Interviewer: What kind of surface does this antibody cover on its target, the Smg protein homolog from Taylorella?

Designer: It is mostly helical, with a short stretch of loop, and mixes many acidic side chains with hydrophobic patches. The structures are computed, not measured, so every effect on binding is a prediction.

Interviewer: The target sequence is: MFNVLLHIMENYQTPDNCPTVDILYKHLSDAGFCDDEIDDAMDWLMLLTETCEQATDFNHPQSIRAFTDREFRHIGVEGIHYLQSLDLQGALPPYVREVVVNYCMAINSEFLNLSSMKVLTLLVLWNQNFPVDKHVIQELLATESVIQYN

The starting antibody Fv, numbered sequentially along each chain, is: VH: EVQLVQSGAEVKKPGESLKISCKGSGYTFTDYKIGWVRQMPGKGLEWMGDIYAAENMITYSEKFKVQVTISADKSISTAYLQWSSLKASDTAMYYCARTSDLYFYTDVGYFQYWGQGTLVTVSS VL: DIVMTQTPLSLSVTPGQPASISCRSSQSLSRSYSPNSLHWYLQKPGQSPQLLIYKISNRASGVPDRFSGSGSGTDFTLKISRVEAEDVGVYYCSQTFRGKFTFGQGTKVEIK

The first candidate combines heavy-chain K33E and L102G with light-chain S32R. How does it fare?

Designer: Predicted affinity rises, and this becomes the working design. In CDR-L1, light-chain S32 hydrogen-bonds to target D43, whereas arginine lies along target D43, M46 and L47 and forms a salt bridge with E50. Heavy-chain K33E, in CDR-H1, trades a salt bridge with target D22 for like charges side by side, but adds contact with target I23. Heavy-chain L102G, in CDR-H3, gives up most of its contact with target T20. The changes arrive together, so none can take the credit alone.

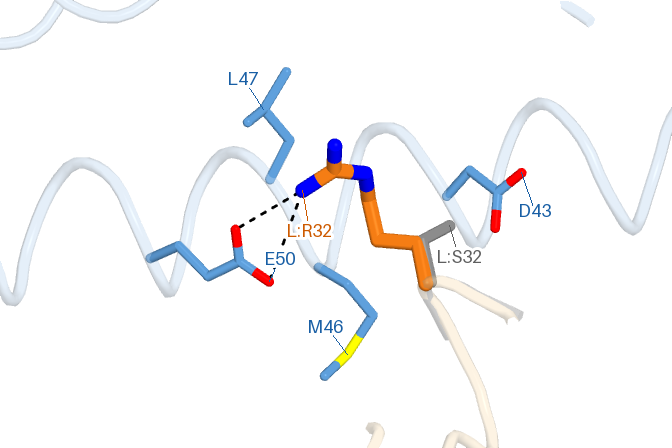
Light-chain S32R beside target D43, M46, L47 and E50, with the old side chain gray, the new one orange and target residues blue. In every panel, a dashed line is a polar contact in that particular model; the text follows the consensus of the predictions, so the two can differ.

Interviewer: What about light-chain Y33V?

Designer: Predicted affinity falls, so tyrosine stays. This CDR-L1 ring rests against target V21, D39 and M42 and hydrogen-bonds to D39. Valine touches target M42 and D43 but loses V21 and D39. It probably lacks both the reach and the polar tip that this mixed patch suits.

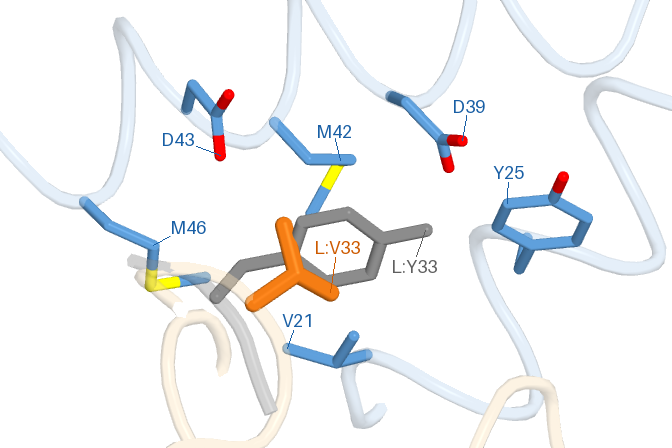
Light-chain Y33V with target V21, D39, M42 and D43.

Interviewer: And heavy-chain Y52E, Y103V and D107L together?

Designer: Predicted affinity falls sharply, and the candidate is dropped. In the working design, heavy-chain Y52 of CDR-H2 leans on target I23, while in CDR-H3, Y103 grazes target T20 and D107 sits near the similarly charged target D22. The candidate cannot be placed reliably, so its contacts are unknown. Putting a charge against isoleucine may hurt, but the other changes could too.

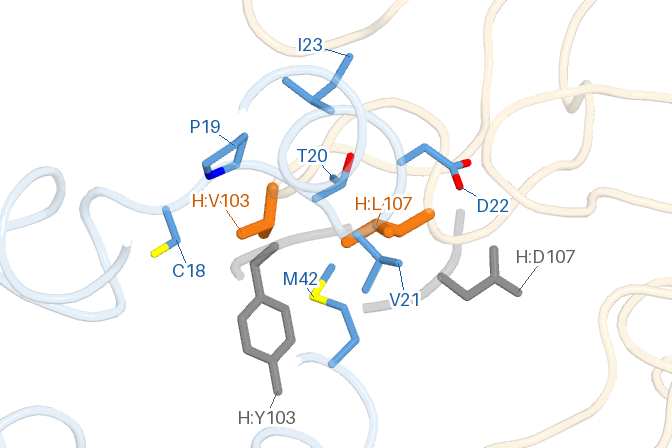
Heavy-chain D107L and Y103V, laid onto the earlier design's pose, near target T20, V21 and D22.

Interviewer: How do light-chain S34V, R98S and G99K compare?

Designer: They bring a large fall in predicted affinity and are not kept. Beforehand, light-chain S34 in CDR-L1 only brushes target V21. In CDR-L3, R98 forms salt bridges with target D35 and D39, and the G99 backbone hydrogen-bonds to target D22. No dependable arrangement emerges afterward. Serine cannot replace arginine's charge, and lysine may crowd the space around glycine, though these effects are not separated here.

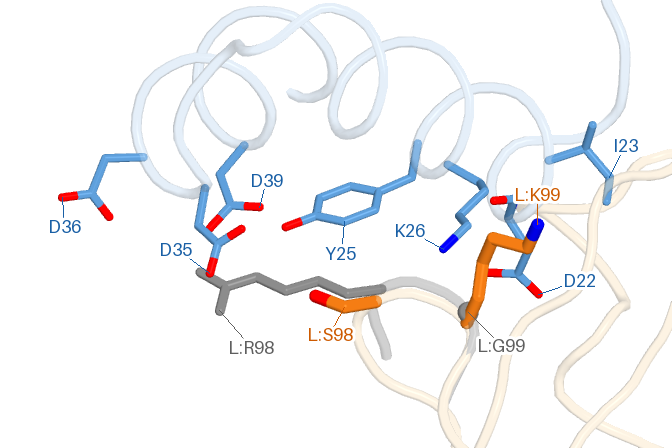
Light-chain R98S and G99K, superimposed on the earlier design's pose, with target D22, Y25, D35 and D39.

Interviewer: What does heavy-chain M57L do?

Designer: Predicted affinity rises, and leucine joins the working design. Methionine at this CDR-H2 position touches target I23, K26 and H27, while leucine covers K26, H27 and D30, farther along the helix. Hydrogen bonds also appear from heavy-chain E55 to target Y12 and from the heavy-chain G109 backbone to target D22, although light-chain Y33 loses its backbone bond to target D43. The branched, less flexible side chain may seat the loop better.

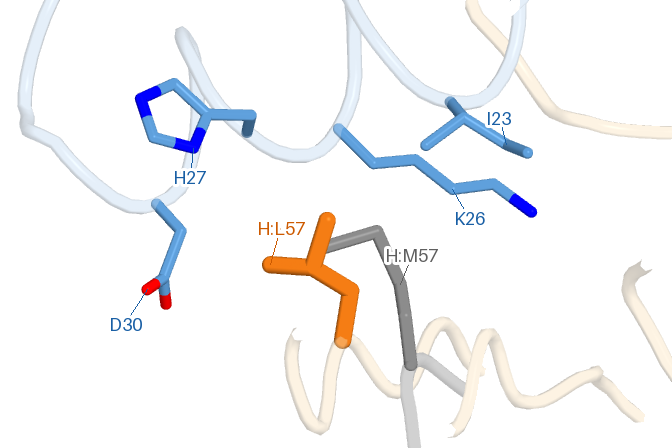
Heavy-chain M57L against target I23, K26, H27 and D30.

Interviewer: And heavy-chain F104V, in CDR-H3?

Designer: Predicted affinity holds about level, so the working design keeps phenylalanine. Its ring contacts target P15, C18 and W126, whereas valine makes a backbone-to-backbone hydrogen bond with C18. That bond may offset the lost packing, or the ring may contribute little.

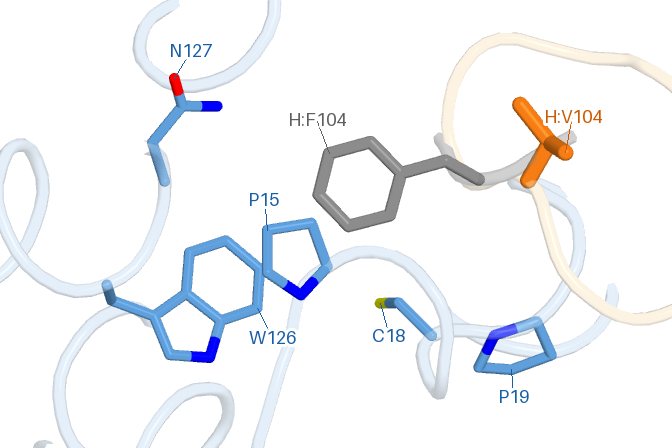
Heavy-chain F104V near target P15, C18 and W126.

Interviewer: What happens with heavy-chain T59S?

Designer: There is little change in predicted affinity, and threonine remains. Both residues touch target K26 from CDR-H2, which suggests that threonine's extra methyl group is dispensable.

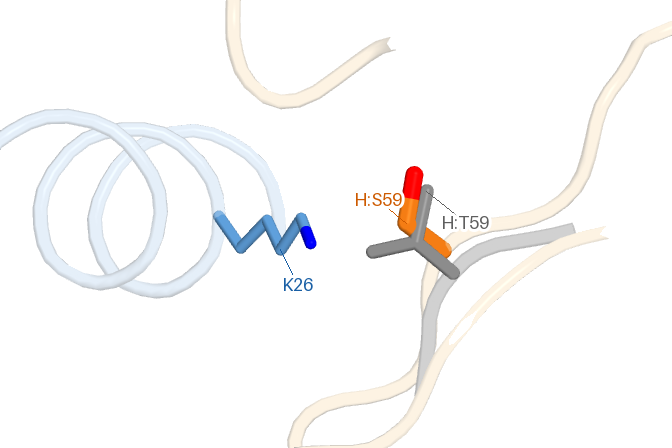
Heavy-chain T59S beside target K26.

Interviewer: What about light-chain R32T?

Designer: Predicted affinity stays about the same, and arginine is retained. Threonine keeps the contact with target D43 but gives up M46, L47 and the salt bridge to E50. Those additional contacts apparently add little, perhaps because pairing charges at a surface barely repays the cost of shedding water and immobilizing a long side chain.

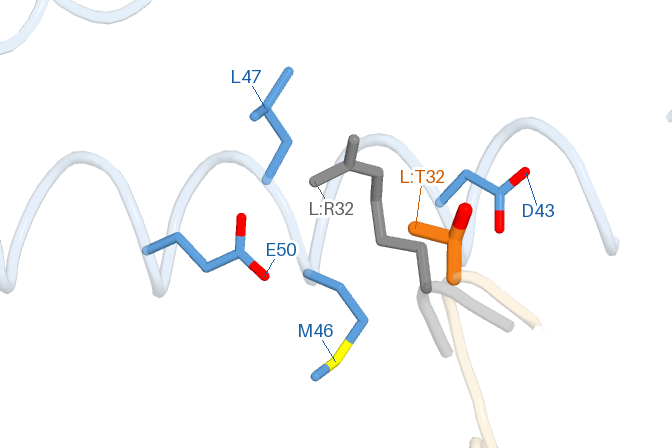
Light-chain R32T with target D43, M46, L47 and E50.

Interviewer: How does heavy-chain F104K fare?

Designer: It gives a rise in predicted affinity and is carried forward. Lysine still lies against target P15 and C18 but loses phenylalanine's contact with W126, so the contacts do not explain the gain. Since valine is roughly neutral here, removing the ring seems insufficient. A positive charge may suit this acidic target, although no salt bridge appears.

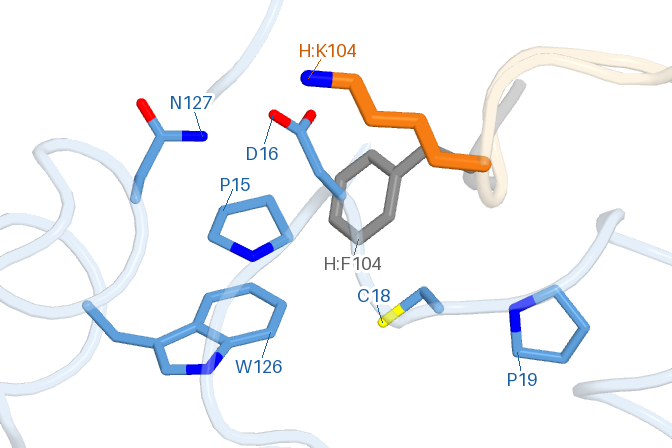
Heavy-chain F104K near target P15, D16, C18 and W126.

Interviewer: And light-chain R32W?

Designer: Predicted affinity falls, so arginine stays. Tryptophan touches target D43 and L47 and makes a backbone hydrogen bond to D43, but loses M46 and E50. Threonine loses those without penalty, so the bulky ring shifting its surroundings is a likelier cause. Consistent with that, heavy-chain Y105 leaves target M46, light-chain G99 loses its bond to target D22, and heavy-chain E33 comes close to that same acid. New contacts between light-chain R31 and target D39 apparently do not compensate.

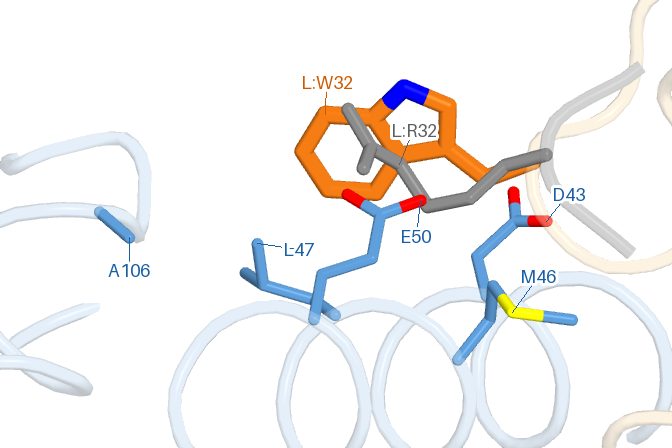
Light-chain R32W beside target D43, M46, L47 and E50.

Interviewer: What comes of heavy-chain D50L and D107N with light-chain G99L?

Designer: Predicted affinity falls steeply, leaving the working design as it is. There, heavy-chain D50 in CDR-H2 forms a salt bridge with target K26, heavy-chain D107 pairs backbones with target V21, and the light-chain G99 backbone bonds to target D22 and K26. The candidate has no trustworthy bound structure. Losing the charge pair or crowding the glycine site could each be responsible, and the asparagine cannot be cleared either.

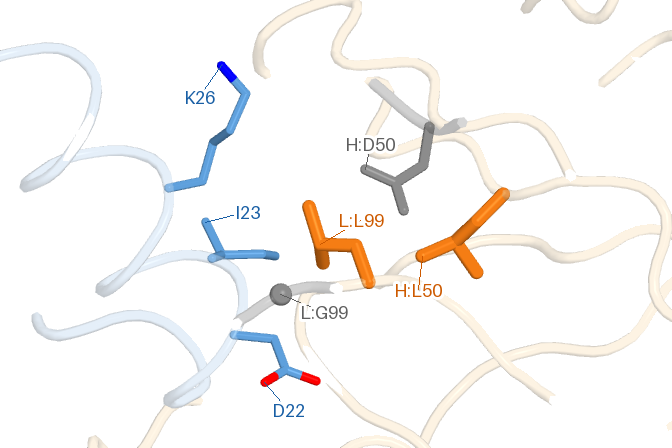
Light-chain G99L and heavy-chain D50L with target D22, I23 and K26.

Interviewer: And heavy-chain Y52F and G109L with light-chain T96L?

Designer: Predicted affinity is essentially unchanged, and none is adopted. Heavy-chain F52 meets target I23 as tyrosine does, and light-chain L96 in CDR-L3 preserves threonine's contact with target D22. In CDR-H3, heavy-chain L109 exchanges glycine's backbone bond to target D22 for contact with T20 and I23. Nearby, backbone bonds form to target T20 while another to P19 disappears, so gains and losses may cancel.

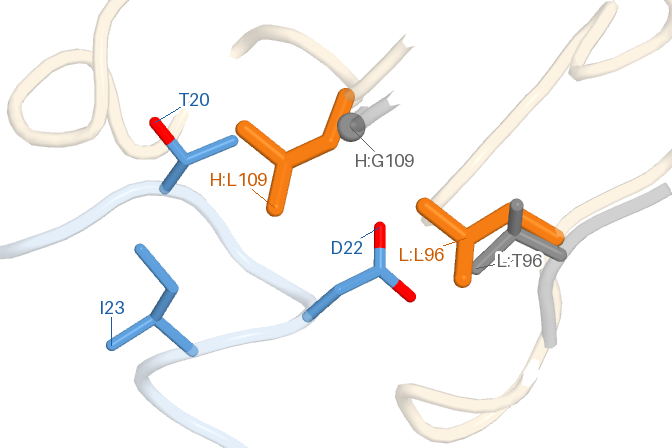
Heavy-chain G109L and light-chain T96L near target T20, D22 and I23.

Interviewer: What does light-chain R98Y do?

Designer: Predicted affinity falls a long way, and the change is rejected. Arginine lies against target Y25 and D35 and pairs its charge with D35 and D39. With tyrosine, the antibody's placement becomes too uncertain to describe. This change stands alone, so the position itself matters, probably because a neutral ring cannot satisfy those acids.

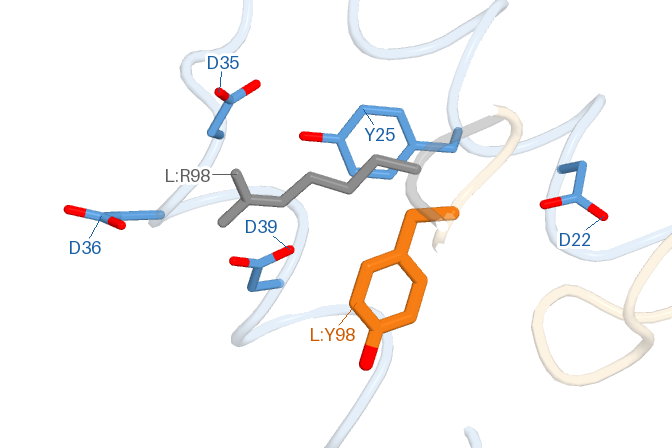
Light-chain R98Y, laid onto the earlier design's pose, with target Y25, D35 and D39.

Interviewer: How about heavy-chain L57S, T59Y and V108M?

Designer: The fall in predicted affinity is large, so the working design stands. Heavy-chain S57 hydrogen-bonds to target H27 but gives up leucine's packing across K26, H27 and D30. Heavy-chain Y59 still meets target K26, while M108 in CDR-H3 only skims target V21 and D22, where valine sits snugly on V21. Heavy-chain Y105 also loses target M46, and light-chain G99 its bond to target D22. Looser packing is a plausible cause, but no single change can be blamed.

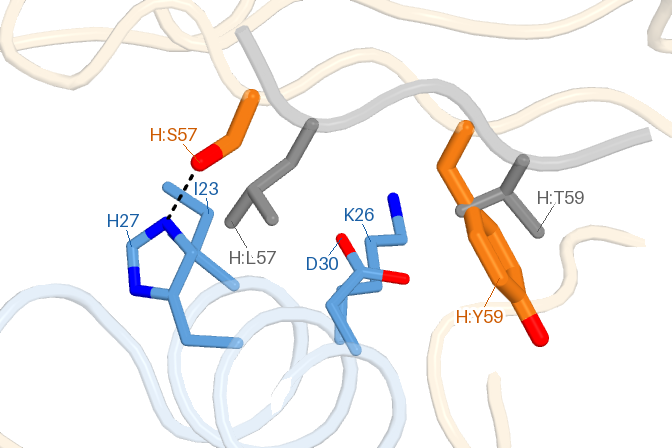
Heavy-chain L57S and T59Y beside target K26, H27 and D30.

Interviewer: Which design comes out best overall?

Designer: The one carrying heavy-chain K33E, M57L, L102G and F104K with light-chain S32R. Its predicted affinity is far above that of the start, with moderate confidence in the modeled interface.

Its sequence is: VH: EVQLVQSGAEVKKPGESLKISCKGSGYTFTDYEIGWVRQMPGKGLEWMGDIYAAENLITYSEKFKVQVTISADKSISTAYLQWSSLKASDTAMYYCARTSDGYKYTDVGYFQYWGQGTLVTVSS VL: DIVMTQTPLSLSVTPGQPASISCRSSQSLSRRYSPNSLHWYLQKPGQSPQLLIYKISNRASGVPDRFSGSGSGTDFTLKISRVEAEDVGVYYCSQTFRGKFTFGQGTKVEIK

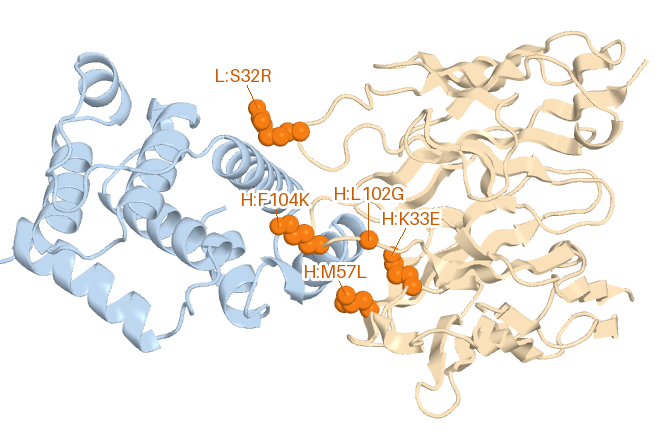
The whole final complex, with the target pale blue, the binder pale orange and side chains that differ from the start as orange spheres.

Interviewer: So what does this target want from a binder?

Designer: The predictions favor arginine at light-chain 98, facing target D35 and D39, and tyrosine at light-chain 33, spanning target V21, D39 and M42. They prefer leucine to methionine at heavy-chain 57, and lysine to phenylalanine or valine at heavy-chain 104. Single changes support each of these.

The modeled interface also places acidic heavy-chain E33 and D50 against target K26, aromatic heavy-chain Y52 on target I23, and heavy-chain Y105 against target L45, M46 and W126. The light-chain G99 backbone bonds to target D22 and K26. These roles are less certain, since none is tested alone. Heavy-chain 59 tolerates serine, and light-chain 32 tolerates threonine.

The predictions argue against removing the charge at light-chain 98, shortening light-chain 33 to valine, or putting tryptophan at light-chain 32. More tentatively, from combined changes, they favor keeping glycine at light-chain 99, the acid at heavy-chain 50, and hydrophobic packing at heavy-chain 52, 57 and 108.